Designing a minibinder against Cmr5

A tyrosine sits in a loop near the beginning of the target chain, offering a broad aromatic ring and a backbone open to hydrogen bonding. Beside it runs a helical surface, nonpolar in the middle and charged toward its edges. This is our site on Cmr5, a CRISPR type III-B/RAMP module-associated protein from Electrothrix. The structures and binding effects that follow are all inferred by computation, not observed.

The target sequence, possibly a single domain, is: MVEFSYQEPVYLALGQKMYEHFLTNKEKGNAVSILSDAMTVLRQLGTAGLNLWIDAKNTERGFIRDTLDKQKEATDRLGLGSRLTLPEAQDIDTAWSNLENLMRVLLYAKYYANTREKQE

The starting binder, 93 residues long, is: SNYEFQFVAELALIVLDFAENDDKDLTDAFAQFQKDAEEEGLEKALKKFVKALKKLVKKDPKYKKVLKKLKKLVEKYKDEDDMFKKVLKVVDD

Structure prediction before any mutation:
Amino acid sequence: MVEFSYQEPVYLALGQKMYEHFLTNKEKGNAVSILSDAMTVLRQLGTAGLNLWIDAKNTERGFIRDTLDKQKEATDRLGLGSRLTLPEAQDIDTAWSNLENLMRVLLYAKYYANTREKQE
Amino acid sequence: SNYEFQFVAELALIVLDFAENDDKDLTDAFAQFQKDAEEEGLEKALKKFVKALKKLVKKDPKYKKVLKKLKKLVEKYKDEDDMFKKVLKVVDD
Repeated sequence: MVEFSYQEPVYLALGQKMYEHFLTNKEKGNAVSILSDAMTVLRQLGTAGLNLWIDAKNTERGFIRDTLDKQKEATDRLGLGSRLTLPEAQDIDTAWSNLENLMRVLLYAKYYANTREKQE
Repeated sequence: SNYEFQFVAELALIVLDFAENDDKDLTDAFAQFQKDAEEEGLEKALKKFVKALKKLVKKDPKYKKVLKKLKKLVEKYKDEDDMFKKVLKVVDD
């Protein structure tokens, strides 16, 4: 029966807040596209790559990192320090888990963006 | 529909909205709730969380808002499972 941990609803909540933060952007792109690209960058280049990718277009992409920075305690539980930094010398299993946790948050944000397709 | 997942997600939103950036006491209480829920089950974890939240309210009345939102959330789910009715009694104590 344990098909989810009680951490999974927290990923959902963070994803929702991330989409809500996107809606406050002055310079908006397409949320689904941005989040899909963020997931691809995260998968291919890890959190360091994602950080650089966000910095390259921070006014449009910053909501991703800013949301997590505003939720410092929840972000710490994902194994991500401020500005999506990973602790040095992290073992491979922990790094993989932290990447997967962040991937889940991005996926939930993308789901919210998809369900709100009418938003301008 | 998995009412337990939905309840915990809504509770997490309440906590995240209130604790934005700097409320270590509330986020610590919620982290303990998550651990308790996985180890002891949702009913026991919720009862413990309510008691912890009441202690926070005694220290600082700003937490009354969180307790009020938690009560509304528990009331919303009371017909899904009798354990929510039991939790509501602890809230009302």

The binder's first helix lies along the target's P9, V10 and A13, while its second reaches from the target's R77 to that tyrosine, Y6. Each trial alters the best design so far, which we call the baseline.

We begin with F5→P, which is predicted to make the binder hold the target less well. In the first helix, the phenylalanine nestles among the target's F4, E8, P9 and L12. Proline has far less reach and can disturb a helix, either of which might explain why the variant finds no reliable placement.

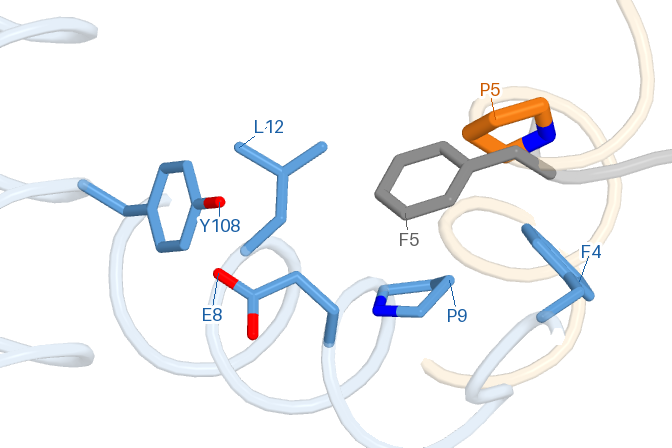
F5→P beside target F4, E8, P9 and L12, with the old side chain gray, the new one orange and the target's residues blue. Each close-up shows one of several predicted models, with close polar atoms joined by dashes; the text goes by what most predictions agree on, which may be fewer bonds.

With T27→N/K72→E, affinity probably stays level with the baseline. In the second helix, asparagine keeps threonine's contact with the target's E73 but loses a backbone hydrogen bond to R77, apparently at little cost. Position 72, in the fourth helix, has no lasting target contact with either charge. The baseline stands.

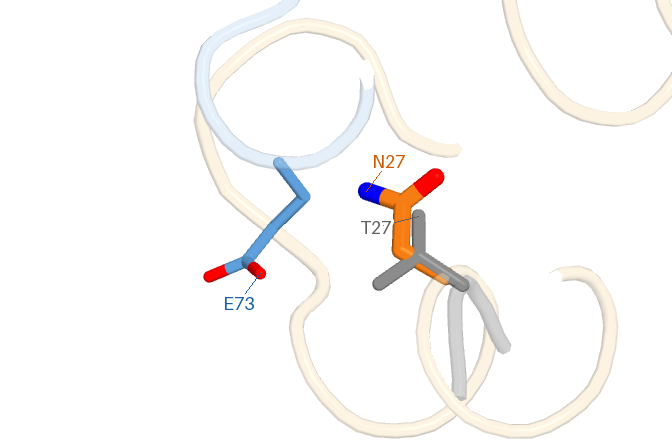
T27→N next to target E73.

In the E38→R variant, the predicted bond with the target is far weaker. The glutamate, late in the second helix, rests against the target's Y6 and hydrogen-bonds to its backbone. With arginine the docking becomes uncertain; perhaps a longer, positive side chain cannot fit this loop in the same way.

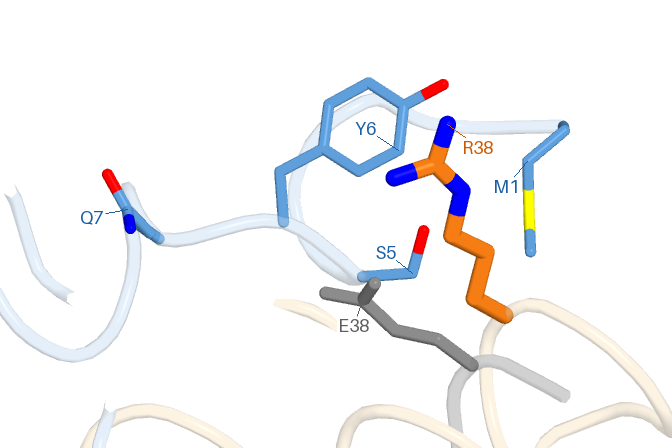
E38→R with target S5, Y6 and Q7.

A12→R is expected to make binding much worse. This first-helix alanine sits against the target's V10, and its replacement leaves no dependable model of the complex. A close, nonpolar contact presumably has neither room for arginine nor a partner for its charge.

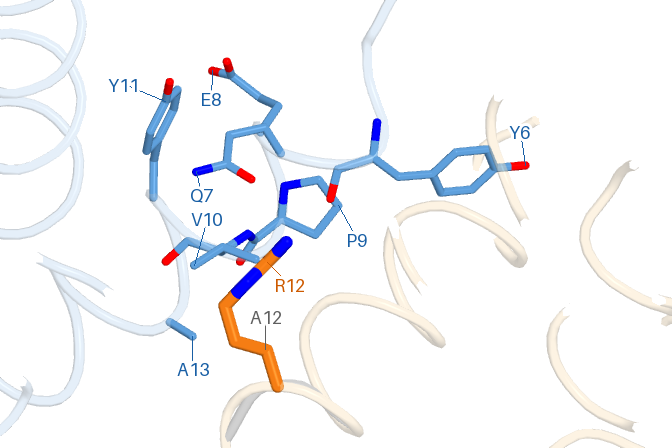
A12→R, overlaid on the baseline's pose, near target P9, V10 and A13.

The affinity of F5→G/E20→L probably sinks far below the baseline. Glycine removes the ring lying against the target's F4 and P9, while leucine replaces a loop glutamate that touches the target's K70. No clear binding arrangement remains, and we cannot divide the blame between the substitutions.

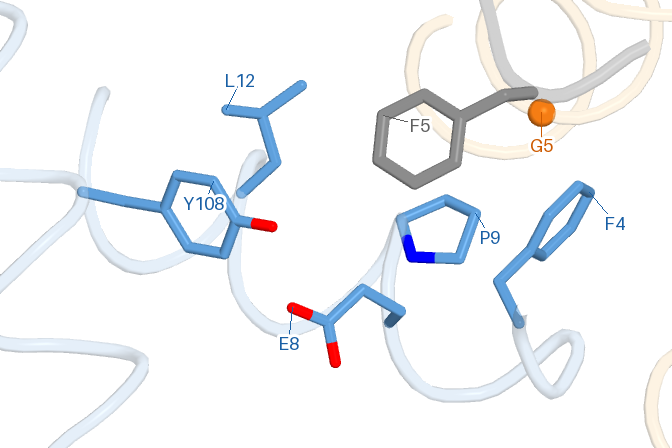
F5→G, overlaid on the baseline's pose, with target F4, P9 and L12.

For L16→W, the modelled bond is far weaker than in the baseline. The leucine, in the first helix, fits against the target's A13, L14 and Q71, with a backbone hydrogen bond to Q71. Tryptophan cannot be placed with confidence. It is also hydrophobic, so its bulk is the likely difficulty.

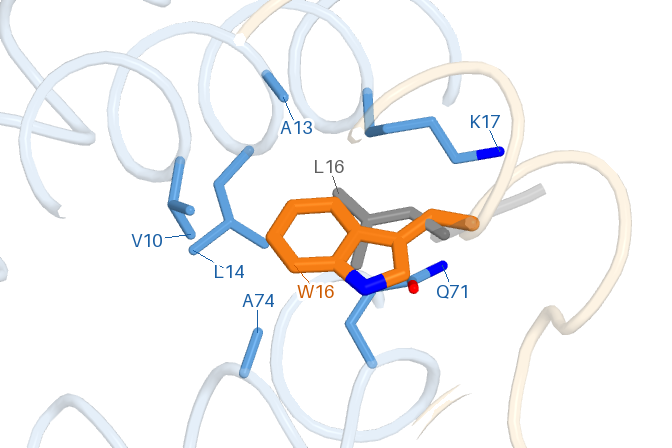
L16→W among target A13, L14 and Q71.

F5→E makes the binder worse at holding the target, by prediction, and leaves its position unresolved. Glutamate brings a charge to the largely nonpolar patch the ring covered, and may also be repelled by the target's E8.

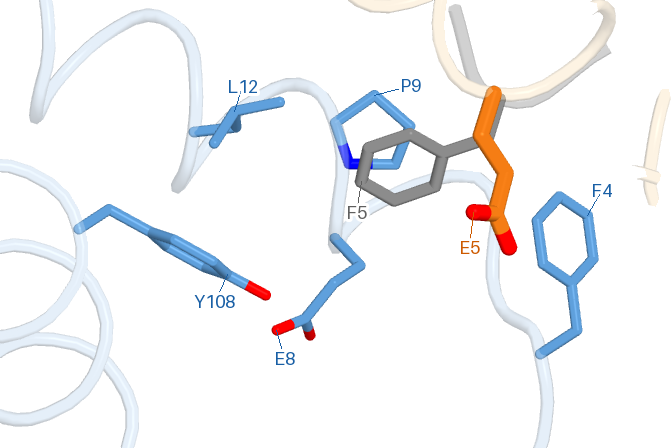
F5→E near target F4, E8, P9 and L12.

With F5→W/D28→V, affinity probably falls well below the baseline, and no trustworthy complex emerges. Tryptophan enlarges the ring beside the target's P9. Valine removes a second-helix salt bridge to the target's R77, along with an unfavorable approach to E73. Crowding or the lost bridge could be responsible, or both.

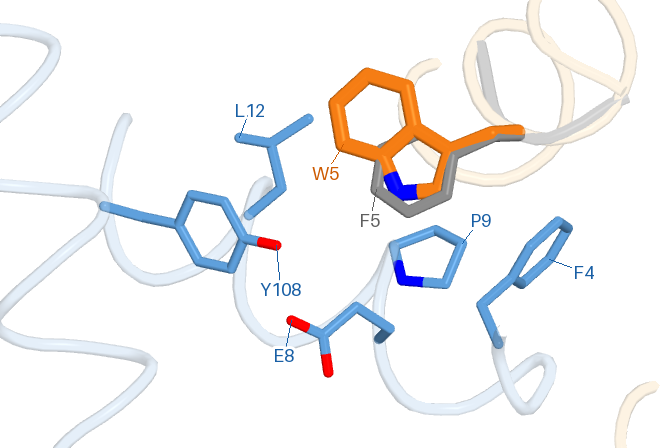
F5→W, overlaid on the baseline's pose, with target F4, P9 and L12.

In the E4→I variant, the bond is predicted to be stronger. Near the start of the first helix, glutamate only grazes the target's Y6, whereas isoleucine settles against its V2 and F4. A branched hydrocarbon suits those greasy neighbors, and covering them plausibly explains the gain. This becomes the baseline.

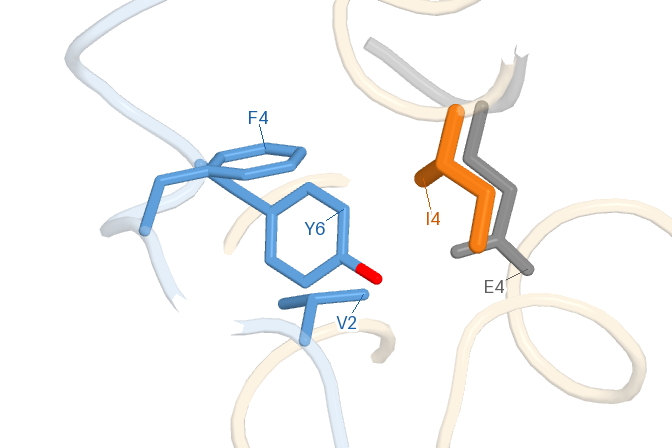
E4→I with target V2, F4 and Y6.

I4→M/F5→L is computed to make binding much worse. Methionine loses the target's V2 and merely brushes F4. Leucine keeps the target's F4, P9 and L12 but loses E8, while farther along, the binder's L16 gains contact with the target's K17. Both replacements are hydrophobic, which suggests that shape matters too, though neither is tested alone here.

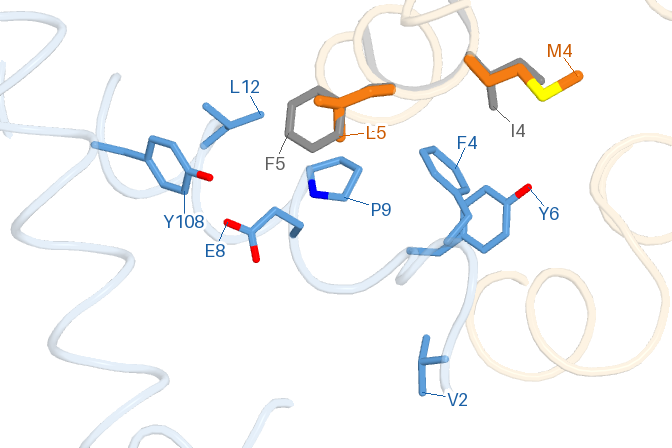
I4→M/F5→L with target V2, F4, P9 and L12.

The affinity of L13→M probably matches the baseline. At this first-helix position, methionine touches the target's A13, Q16 and K17 just as leucine does. Similar size and chemistry appear to do a similar job, and we keep leucine.

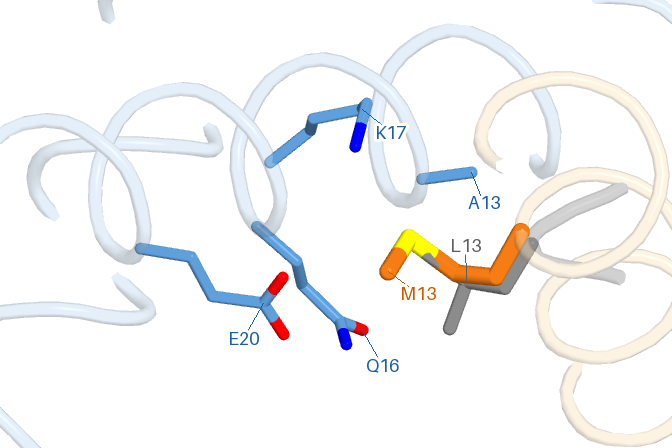
L13→M beside target A13, Q16 and K17.

With L13→S, the expected bond is again about as strong as in the baseline. Serine trades leucine's packing for a hydrogen bond to the target's K17. The binder's L16 shifts from the target's A13 to K17, and the binder's K24 meets R77. These changes may offset one another, so position 13 seems tolerant. Leucine stays.

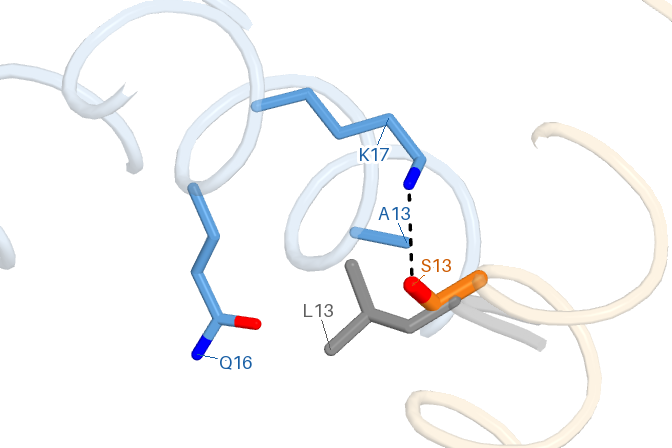
L13→S beside target A13, Q16 and K17.

F5→N is predicted to make binding far worse, with no settled docking. A small polar amide is probably a poor substitute for the ring's broad contact with the target's F4, P9 and L12, even without a charge.

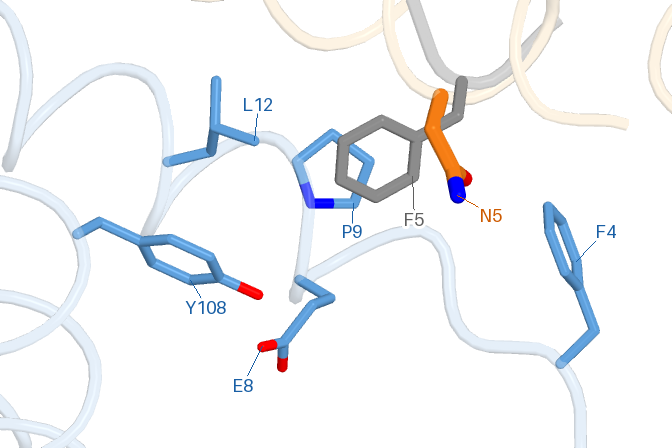
F5→N with target F4, P9 and L12.

Affinity probably drops far below the baseline with F5→D as well, and the placement is again uncertain. Aspartate is short and charged, so it likely leaves the same nonpolar patch poorly covered while bringing an acid near the target's E8.

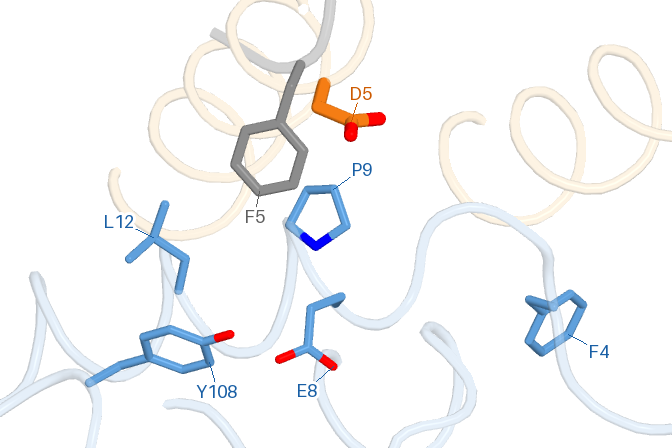
F5→D with target F4, E8, P9 and L12.

In the E38→Q variant, the computed bond is about as strong as before. Glutamine preserves both the contact with the target's Y6 and the hydrogen bond to its backbone. Set beside the arginine result, this suggests that size and hydrogen bonding matter more than a negative charge. The baseline keeps glutamate.

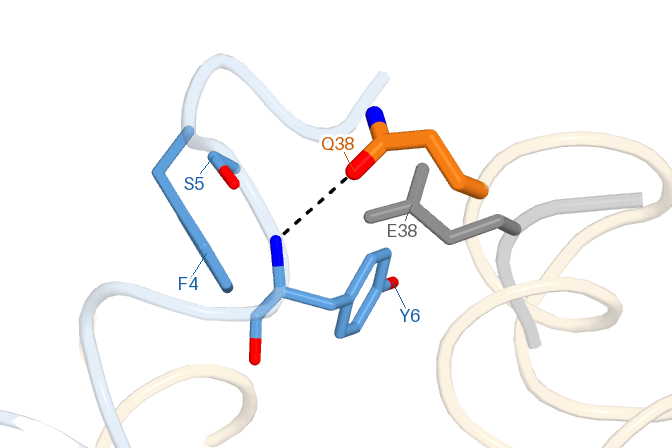
E38→Q with target F4, S5 and Y6.

T27→V is expected to improve binding. Threonine touches the target's E73, but valine, with a methyl in place of the hydroxyl, lies against A74, R77 and L78. Elsewhere, the binder's A9, K24 and Q34 gain contact with the target's L12, R77 and Y6 respectively, while the binder's L13 loses A13 and Q16. Since polar asparagine brought no gain, the nonpolar surface is a plausible cause. Valine joins I4 in the baseline.

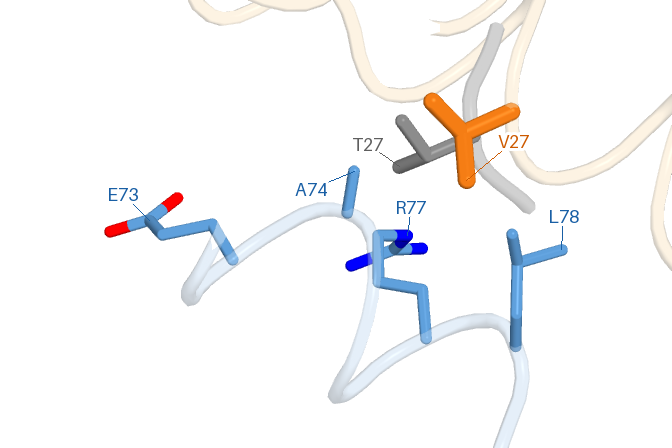
T27→V among target E73, A74, R77 and L78.

The affinity of L16→K/E38→Y probably lies far below this baseline, and the complex is no longer well defined. Lysine puts a positive charge where leucine meets the target's L14, K17 and Q71. Tyrosine puts a bulky ring where glutamate hydrogen-bonds to the backbone of the target's Y6. Either could be at fault.

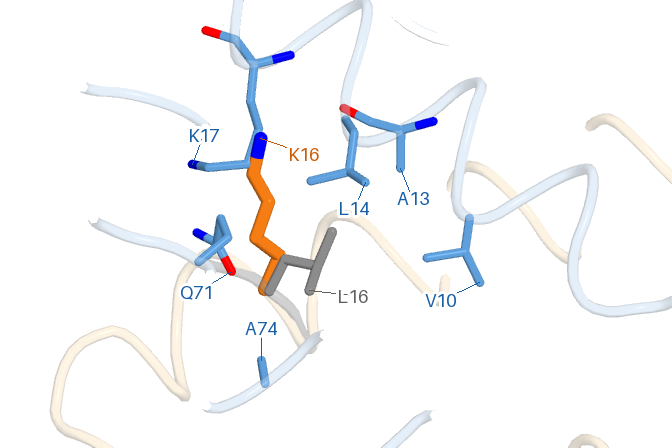
L16→K, overlaid on the baseline's pose, near target L14, K17 and Q71.

For F5→H/A37→V, the predicted bond is far weaker, with no convincing placement. Histidine offers a smaller, more polar ring to the target's F4 and P9, and valine adds bulk where a second-helix alanine meets the target's Y6. The two effects cannot be separated.

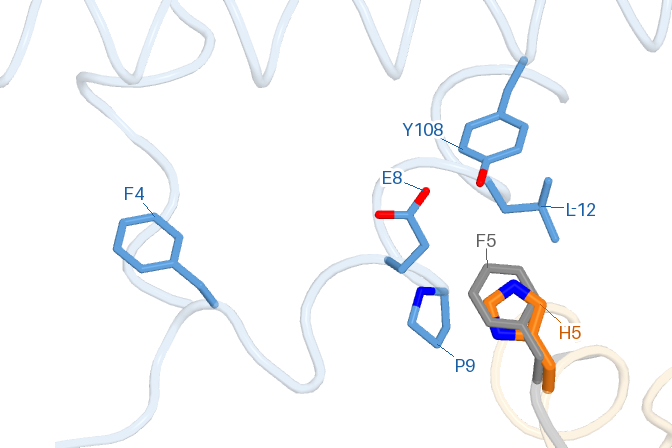
F5→H with target F4, P9 and L12.

L13→R/A31→W is predicted to make the binder hold the target better. Leucine 13 touches only the target's K17; arginine also reaches A13, hydrogen-bonds to Q16 and forms a salt bridge with the target's E20, at the price of a like charge near K17. In the second helix, alanine 31 scarcely reaches the target's L78, while tryptophan spreads across V10, A74, R77 and L78. The binder's V27 gives up A74 and L78, its K24 leaves R77, and both now touch the target's E73. The new polar bonds and the large ring could each help, but neither substitution is isolated. We keep both.

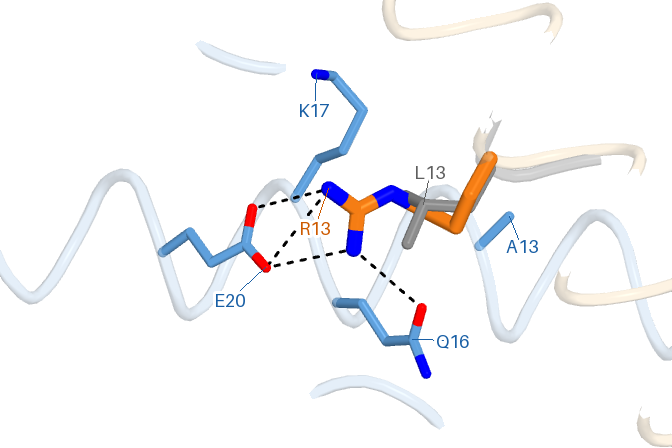
L13→R with target A13, Q16, K17 and E20.

That variant is the best overall. It carries E4→I/L13→R/T27→V/A31→W, has a confidently modelled interface, and is predicted to bind far better than the starting design.

Its sequence is: SNYIFQFVAELARIVLDFAENDDKDLVDAFWQFQKDAEEEGLEKALKKFVKALKKLVKKDPKYKKVLKKLKKLVEKYKDEDDMFKKVLKVVDD

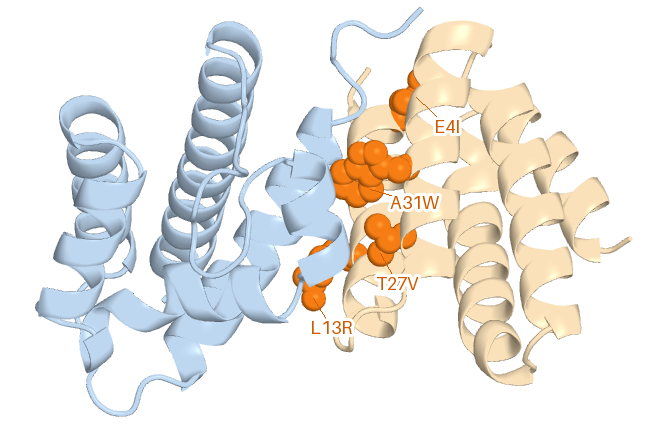
The whole final complex, target pale blue and binder pale orange, with side chains that differ from the start as orange spheres.

So what does this target want? The predictions favor well-fitted hydrophobic side chains along the binder's first helix: isoleucine at 4 against the target's V2 and F4, phenylalanine at 5 over P9 and L12, a small alanine at 12 against V10, and leucine at 16 beside L14 and Q71. Every variant that replaces the binder's F5 fares worse, although several carry a second substitution.

On the second helix, the predictions favor valine at 27 and glutamate or glutamine at 38, against the target's Y6 loop. Tryptophan at 31, over the target's A74 and L78, is favored together with arginine at the otherwise tolerant position 13, which reaches the target's E20. The best model also has salt bridges from the binder's D17 and E20 to the target's K17, and from D28 to R77, though their individual worth is untested.

The predictions argue against a proline or a polar side chain at 5, arginine at 12 or 38, and tryptophan at 16. They favor leaving snug contacts intact and adding nonpolar surface where the binder only just reaches a nonpolar part of the target.